# Antibody Fv design against a Terriglobia DinB family protein

The target was a DinB family protein from Terriglobia: MRVTGVLVCALMACAARAQNPLVTTATQRYFNGVRRNLEASADAMPASKYGFRLTEGQMTFAEWLNHATQRNYSDCAVMKGESVPEAEKEAAKLKHKGEVSKALKESFAYCAEALQGMDDQKAISSPAMSNALLHVLVHNNEIYGNVVGYLRVCGFIPPSTARRGNQGKKD

Starting Fv, numbered sequentially along each chain: VH: EVKLVESGGGLVKPGGSLKLSCAASGFDFRRYEMSWVRQTADKRLEWVASIIGLRYAYYSGSVKGRFTISRDIARNILYLQMSSLRSEDTAMYYCARTDKETDGLDHWGQGTLVTVSS VL: DVVVTQTPLSLPVSLGDQASISCRSSEVYPDSEDSDHLEWYLQKPGQSPKLLIYKRSNRAPGVPDRFSGSGSGTDFTLKISRVEAEDLGVYYCFDNKYNSPKFGGGTKLEIK

The predicted pose of the binder on its target:
């Protein structure tokens, strides 16, 4: 009776902790946000402007998205325990809207798969795992931050601005 | 009601300079990409230069280093400063606006004629 | 640089005929969305050029449905299903690509 009572309490404590995945829940939310913003940015930029550079020293719009594609594959391969797909290397050569946008969307789908298999214990299981989880969020948001400037200069409203009930430029 | 009116064309000798103007009205000028396109006597069209925003200018190889595109947002005027003019620069010069929805040159002016001749 | 080659240079037709004008790019556009900067313009006698087709296949406002644009890869086509007198003039394809936009050489549509 007393030994059984202690065992039940221990099992209930473990079950309660396992039902609150704080890190991976936050990660999934932010990942869905940056994915939506970048994919919508790829759609919003016209094909004619995929070669646009904000300054001479910066990447083109296409190159920024290819960079996101490449890091999605490298980070999310770590999370899945896989070698980096060949699509990672192939992305660097893409130039045109159709191929660049498709590769970006496929890389996000690859990462969505990786995050489905993630939990808080796995997220902190090694420095490599924790780094991949954080870097996929940080890097995609850095890319989006740069891409916002490209969209605005070319005369387009960024996706995150458009969703906030846009009180900016209206024609 | 979008309206574009070019001016400033004329006869000039080789090596000379000329400044073209394009007066714009009926739209929010600062938000639109603007271009100069020229047409030679044989009816060939050649893109000359474009400007995005205040300072993102780009040029055809045939005019780079000799021509400067610019604009005055307060006055709604697009400019083309032409220098070191050659006989091959003889053409009708059009200004045109890039539409945001179509991404095409949806409005053109009537053109202004530049003749470079000895 | 992209080279844009337009054929034929002259296209004599009878009114009511179908007409077809070709535009070839030196750059390959494998997906249709890759070439959504390919455009067509018509210049009628004494007028400025006018946008006909944008983003490869979309008719500009006011353009009759007898005009259609298509293509992929390196080959793009403008078709006129039944030529009318108001369609006569010079047609240009335009690759509206940032930093290197290029017009084709033109095709004069004229009566036989």
């Amino acid at each position: 009776m007393r030994v059984t009572g202690v065992l039940v309490c221990a099992l209930m404590a473990c079950a309660a902790r396992a039902q609150n995945p704080l890190v991976t829940t936050a990660t999934q939310r932010y990942f869905n946000g940056v994915r939506r913003n970048l994919e919508a940015s790829a759609d919003a930029m016209p094909a004619s402007k995929y070669g646009f550079r904000l300054t001479e020293g910066q990447m083109t719009f296409a190159e920024w998205l290819n960079h996101a594609t490449q890091r999605n594959y490298s980070d999310c391969a770590v999370m899945k325990g896989e070698s980096v797909p060949e699509a990672e290397k192939e992305a660097a050569k893409l130039k045109h809207k159709g191929e660049v946008s498709k590769a970006l969307k496929e890389s996000f789908a690859y990462c969505a798969e990786a995050l489905q298999g993630m939990d808080d214990q796995k997220a902190i299981s090694s420095p490599a795992m924790s780094n991949a989880l954080l870097h996929v969020l940080v890097h995609n948001n850095e890319i989006y931050g740069n891409v916002v400037g490209y969209l605005r200069v070319c005369g387009f409203i960024p996706p995150s601005t458009a969703r906030r009930g846009n009180q900016g430029k209206k024609d | 009601e979008v309206k574009l009116v070019e001016s400033g064309g004329g006869l000039v000798k080789p090596g000379g300079s000329l400044k073209l103007s394009c007066a714009a009205s009926g739209f929010d000028f600062r938000r639109y990409e603007m271009s100069w396109v020229r047409q030679t006597a044989d009816k060939r069209l050649e893109w000359v230069a474009s400007i995005i925003g205040l300072r993102y200018a780009y040029y055809s190889g045939s005019v780079k280093g000799r021509f400067t595109i610019s604009r005055d947002i307060a006055r709604n005027i697009l400019y083309l400063q032409m220098s070191s003019l050659r006989s091959e620069d003889t053409a009708m010069y059009y200004c045109a606006r890039t539409d945001k929805e179509t991404d095409g040159l949806d409005h053109w002016g009537q053109g202004t004629l530049v003749t470079v001749s000895s | 640089d992209v080279v844009v080659t337009q054929t034929p240079l002259s296209l004599p037709v009878s009114l009511g005929d179908q007409a077809s004008i070709s535009c070839r790019s030196s750059e390959v556009y494998p997906d249709s969305e890759d070439s959504d900067h390919l455009e067509w313009y018509l210049q009628k006698p004494g007028q400025s050029p006018k946008l006909l087709i944008y983003k490869r296949s979309n008719r500009a406002p006011g353009v009759p449905d007898r005009f259609s644009g298509s293509g992929s890869g390196t080959d793009f086509t403008l078709k006129i299903s039944r030529v009318e007198a108001e369609d006569l003039g010079v047609y240009y394809c335009f690759d509206n690509k940032y930093n290197s936009p290029k017009f084709g050489g033109g095709t004069k549509l004229e009566i036989k």

All structures were computed, and changes in binding reflect a prediction model's assessment of each variant's interface, not measurements.

## The light chain at Ser48 and His96

The first step was VL E33T/H37Y. VL Glu33 had packed against target Lys97, and VL His37 against Ala47 and Ser48 (residues without VH or VL are the target's). Predicted binding was greatly reduced relative to the starting design, which remained the reference. The model could not place the variant confidently. Tyrosine may have been too bulky, though neither replacement was tested alone.

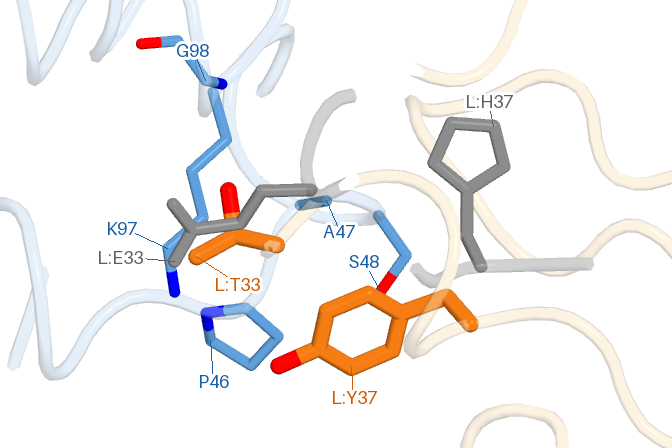
VL E33T/H37Y near Ala47, Ser48 and Lys97, with old side chains gray, new ones orange and target residues blue. These views use one predicted model apiece and draw its polar contacts as dashes; a bond that most other predictions lack is treated as absent in the text.

VL K97R replaced a lysine that only grazed Ser48 and His96. By the model, the variant was far less likely to bind. Its position on the target was uncertain, and the lysine's slight contacts did not explain so large an effect.

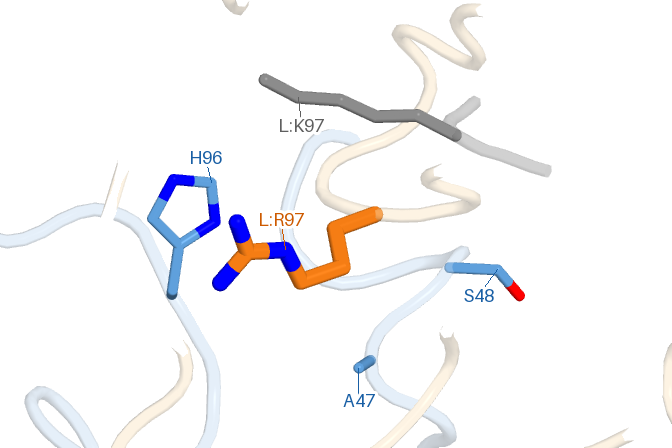
VL K97R beside Ala47, Ser48 and His96.

VL Y29H changed the tyrosine lying against His96. Predicted binding was reduced. The histidine made no steady contact, and VL Glu27 lost its salt bridge to Lys95, suggesting that the tyrosine helped position the surrounding loop.

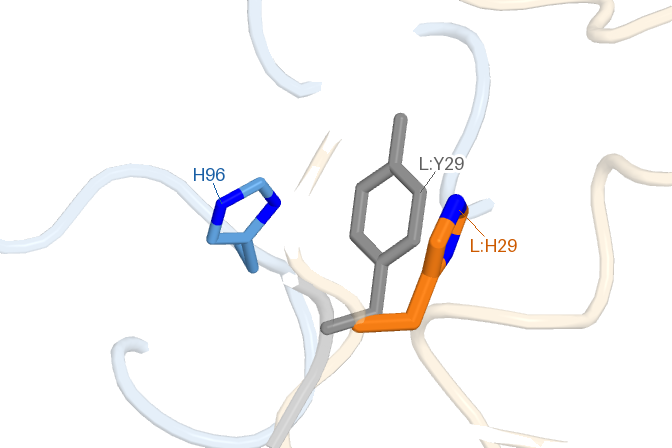
VL Y29H next to His96.

## The heavy-chain contacts

VH R31K/VH Y56Q/VL H37K altered a salt bridge to Asp171, packing on Phe52, Leu54 and Val153, and packing on Ala47 and Ser48, respectively. A much weaker binder was expected, and no reliable arrangement emerged. Glutamine may have suited the hydrophobic patch poorly, but the other replacements could also have been responsible.

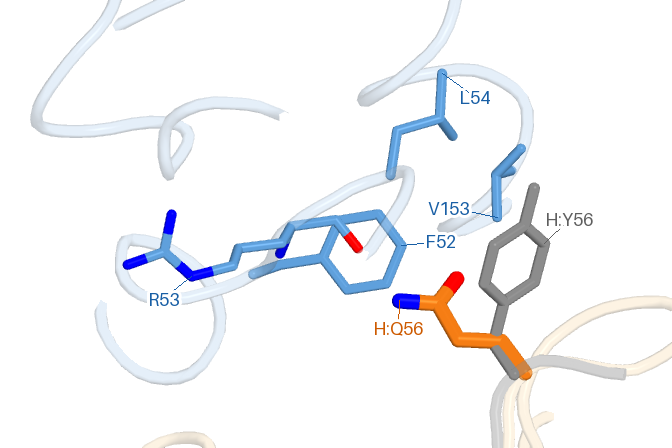
VH Y56Q near Phe52, Leu54 and Val153, with the variant overlaid on the earlier design's pose.

In VH K100L/D103E, the original lysine had brushed Gly155 and Phe156, while the aspartate packed on Pro46 and hydrogen-bonded to Ser48. Predicted binding was sharply reduced, again without a dependable structure. The longer glutamate may have fitted poorly at Ser48, or CDR-H3 may have needed its lysine.

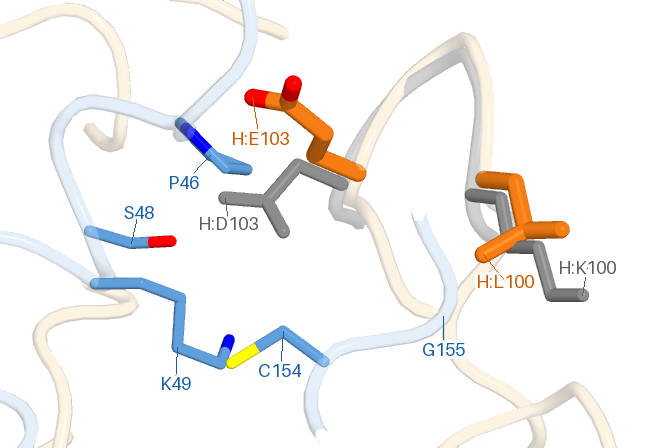
VH K100L/D103E near Pro46, Ser48 and Gly155.

## Backbone contacts at Glu99 and Val153

Next came VL D34S/K97L. The aspartate had packed on His96 and hydrogen-bonded to the Gly98 and Glu99 backbone, close to Glu99's negative charge; the lysine had lightly touched Ser48 and His96. Predicted binding was improved, and this became the reference. Serine kept the His96 and Gly98 contacts, while leucine skimmed Ala47 and Ser48. VL Pro30 now packed on His96 and Glu99, and VL Asp31 bonded to the Glu99 backbone. Relieving charge repulsion plausibly let the loop settle, although leucine's share was unknown.

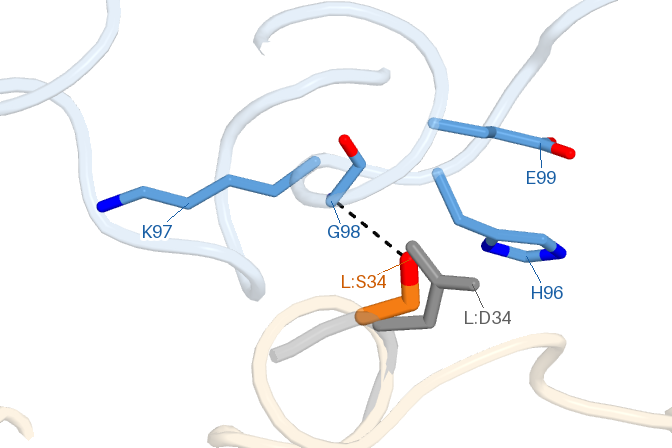
VL D34S beside His96, Gly98 and Glu99.

VH G53R added a side chain where glycine had made no steady contact. The variant was expected to be a stronger binder and was carried forward as the reference. Arginine packed on Val153 and hydrogen-bonded to the backbone of Arg152 and Val153. These residues lay near a helix end, where exposed carbonyls probably welcomed a positively charged donor.

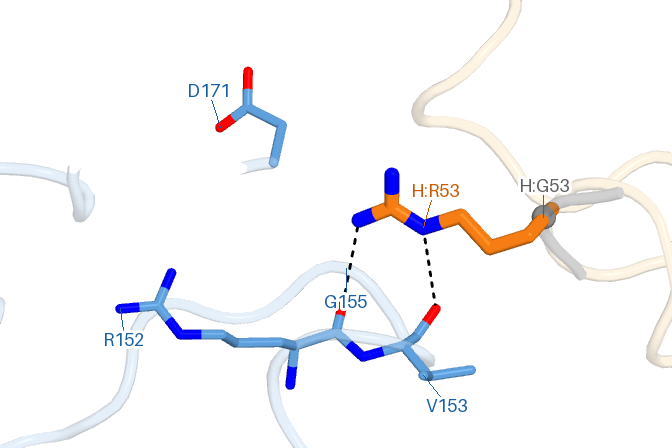
VH G53R near Arg152 and Val153.

VL D31S replaced the aspartate that packed on Gly98 and bonded to the Glu99 backbone. The model rated the result less likely to bind. Serine hardly reached either residue, and VL Pro30 left His96, although VL Ser34 gained a hydrogen bond to Glu99. The aspartate seemed to anchor the loop.

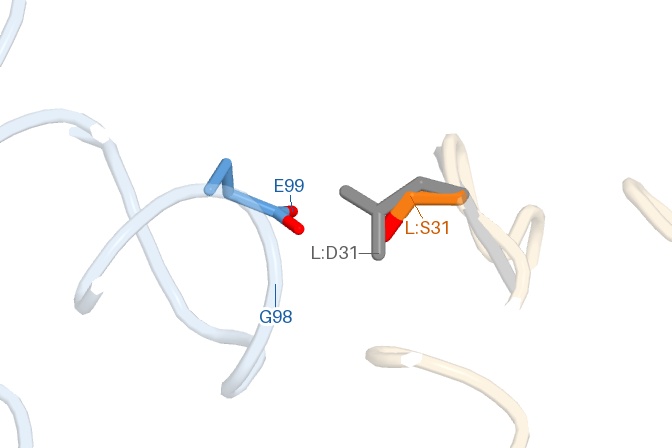
VL D31S beside Gly98 and Glu99.

The following step combined that replacement with two others, as VH I52M/VH Y56W/VL D31S. VH Ile52 and VH Tyr56 had both packed on Phe52 and Val153, the tyrosine also on Leu54. Predicted binding was reduced. Methionine additionally reached Lys49 and Cys154, but tryptophan lost Phe52. Serine hydrogen-bonded to Glu99 this time, yet VL Pro30 again left His96, so D31S may have accounted for the decline.

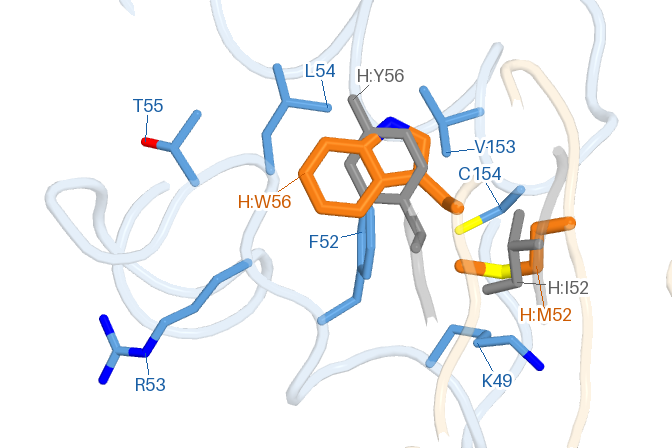
VH I52M/Y56W near Phe52, Leu54, Val153 and Cys154.

## The Ser48 and His96 loops

VH R30S/VL S34Q/VL N96F replaced an arginine paired with Asp171, the serine at His96 and Gly98, and an asparagine just touching Ser48. Predicted binding was greatly reduced. The salt bridge vanished, glutamine only grazed Lys97, and phenylalanine added no contacts. VL Asp31 also lost Gly98 and Glu99, perhaps because the longer glutamine displaced the loop.

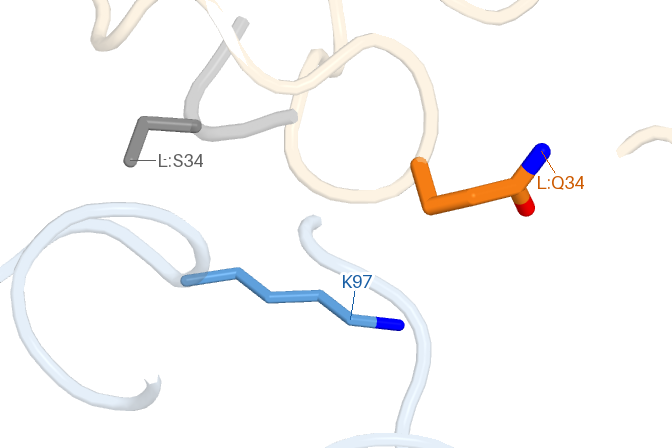
VL S34Q near Lys97, with the earlier binder overlaid on the new pose.

VL D31P/Y98H changed the aspartate at Gly98 and Glu99, and a tyrosine that packed on Lys49, Gly51 and Phe52 while bonding backbone to backbone with Ser48. This design was predicted to be far less likely to bind. Histidine lost only the Lys49 packing, whereas proline had no steady contact. Proline's rigidity and lack of a hydrogen-bonding side chain may have unseated CDR-L1.

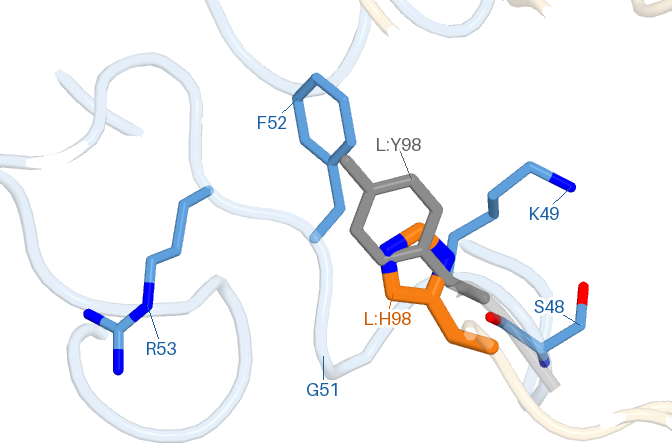
VL Y98H beside Ser48, Lys49, Gly51 and Phe52.

In VH Y58R/VH D103N/VL Y29I, the old residues had respectively brushed Lys49, engaged Pro46 and Ser48, and packed on His96. The model expected a much weaker binder. Arginine made no steady contact, asparagine kept the aspartate's contacts and added a hydrogen bond to Lys49, and isoleucine still met His96. However, VL Glu27 lost Lys95 and VL Pro30 lost His96, hinting again that the loop depended on VL Tyr29.

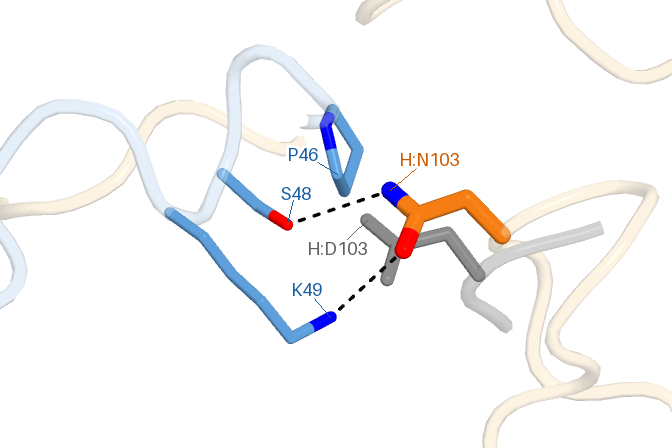
VH D103N near Pro46, Ser48 and Lys49.

VL Y29E exchanged the same tyrosine at His96 for an acid. Predicted binding was strongly reduced. Glutamate packed on His96 and hydrogen-bonded to it, but VL Glu27 and VL Pro30 both lost their hold there. The new bond apparently came at its neighbors' expense.

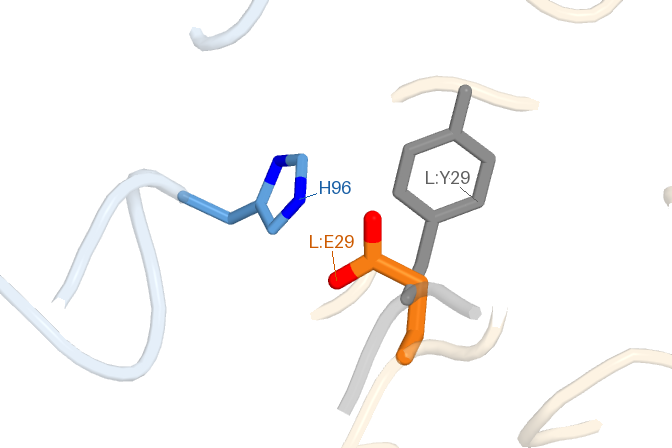
VL Y29E next to His96.

## The Phe52–Val153 patch and surrounding contacts

VH I52L/VH Y56H/VL H37V changed the two residues covering Phe52 and Val153, along with the histidine against Ala47 and Ser48. Predicted binding was improved, making this the reference. Leucine extended its packing to Cys154, the new histidine held Phe52 and Val153 but not Leu54, and valine retained Ala47 and Ser48. VH Arg53 traded its earlier hydrogen bonds for a backbone-to-backbone bond with Val153. VH Arg31 bonded to the Lys170 backbone, and VL Glu33 formed a salt bridge with Lys97. The more compact side chains may have allowed closer seating, but no single replacement could be credited.

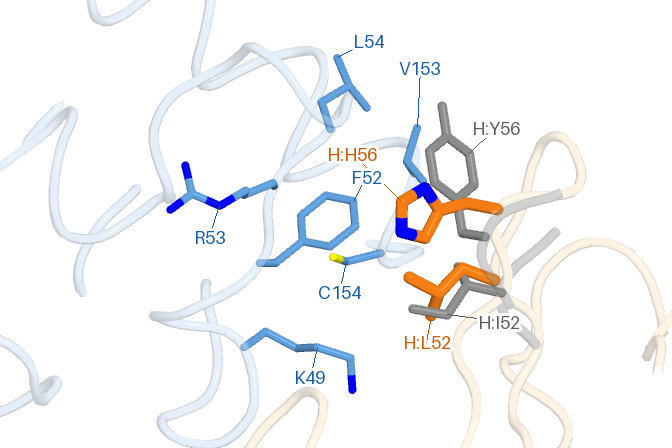
VH I52L/Y56H near Phe52, Val153 and Cys154.

VH R53F/VL L97G/VL Y98F replaced the arginine on Val153, the leucine grazing Ser48 and His96, and the tyrosine spanning Ser48 to Phe52. The variant was modelled as less likely to bind. Both phenylalanines kept their predecessors' contacts, and glycine still skimmed Ser48, but VH Leu52 lost Cys154 and VH His56 moved from Phe52 to Leu54. Losing arginine's charge or loosening CDR-L3 could have caused the shift.

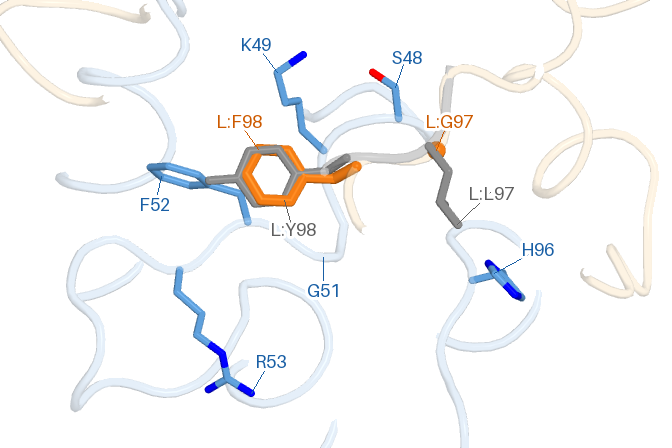
VL L97G/Y98F near Ser48, Lys49, Phe52 and His96.

VH R31S/VH E33G/VL P30A shortened residues that had contacted Lys170 and Asp171, paired with Lys49, and packed on His96 and Glu99, respectively. A weaker binder was expected. Serine and glycine made no steady contacts, and alanine only brushed Glu99. VH Asp103 took over the Lys49 salt bridge, apparently without making up for the losses.

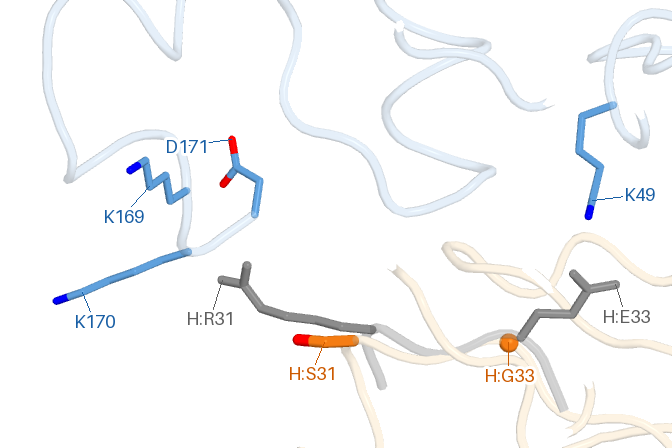
VH R31S/E33G near Lys49, Lys170 and Asp171.

VL Y29D/D36E replaced the tyrosine on His96 and an aspartate scarcely touching Ala47. Predicted binding was greatly reduced. Both new residues kept those contacts, but VL Glu27 lost His96. The resemblance to Y29E suggested that an acid at position 29 disturbed this already acidic loop.

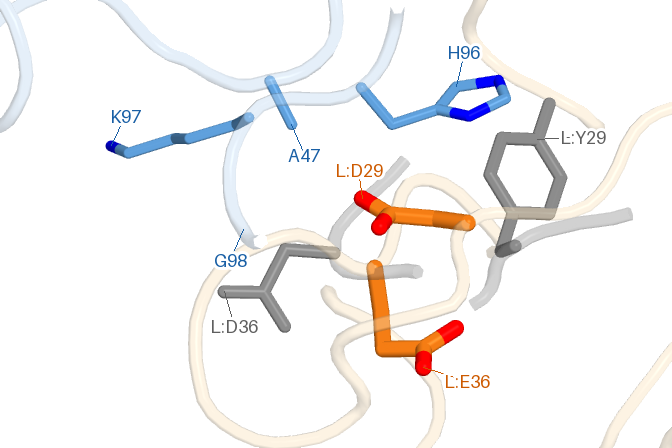
VL Y29D/D36E near Ala47 and His96.

## What the target wanted from a binder

The best design carried VH I52L/G53R/Y56H and VL D34S/H37V/K97L. It had a confidently modelled interface and was expected to be a much stronger binder than the starting Fv.

Its sequence was: VH: EVKLVESGGGLVKPGGSLKLSCAASGFDFRRYEMSWVRQTADKRLEWVASILRLRHAYYSGSVKGRFTISRDIARNILYLQMSSLRSEDTAMYYCARTDKETDGLDHWGQGTLVTVSS VL: DVVVTQTPLSLPVSLGDQASISCRSSEVYPDSESSDVLEWYLQKPGQSPKLLIYKRSNRAPGVPDRFSGSGSGTDFTLKISRVEAEDLGVYYCFDNLYNSPKFGGGTKLEIK

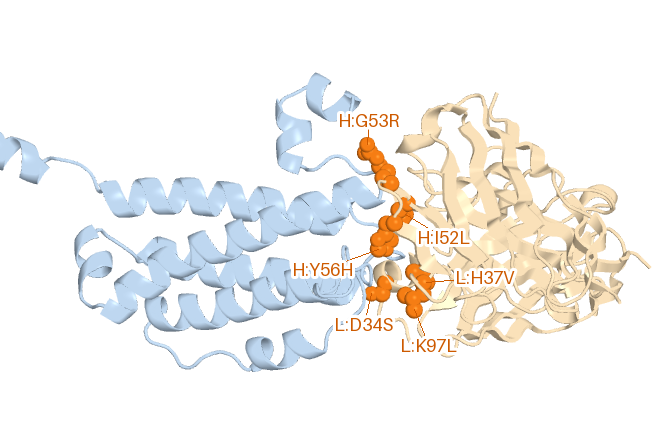
The final complex, with the target pale blue, the binder pale orange and side chains differing from the start as orange spheres.

At Phe52, Val153 and Cys154, the predictions favored moderately sized packing residues, VH Leu52 and VH His56, with VH Arg53 against the helix end. Around Pro46 to Phe52, they favored compact VL Val37, aromatic VL Tyr98, VH Asp103 to hydrogen-bond with Ser48, and VH Glu33 to pair with Lys49. VH Arg31 supplied a long, basic side chain for Lys170 and Asp171.

From Lys95 to Glu99, the predictions favored an intact CDR-L1: acidic VL Glu27 and VL Glu33 for the lysines, VL Tyr29 and VL Pro30 for packing, VL Asp31 for the Glu99 backbone, and small, neutral VL Ser34.

The replacements most clearly disfavored, each tested alone, were VL Y29H, Y29E, D31S and K97R. Long side chains at VL 34 and 37 also looked unfavorable, though only in combinations. Overall, the predictions favored adding contacts only where neighboring residues kept their hold on the target.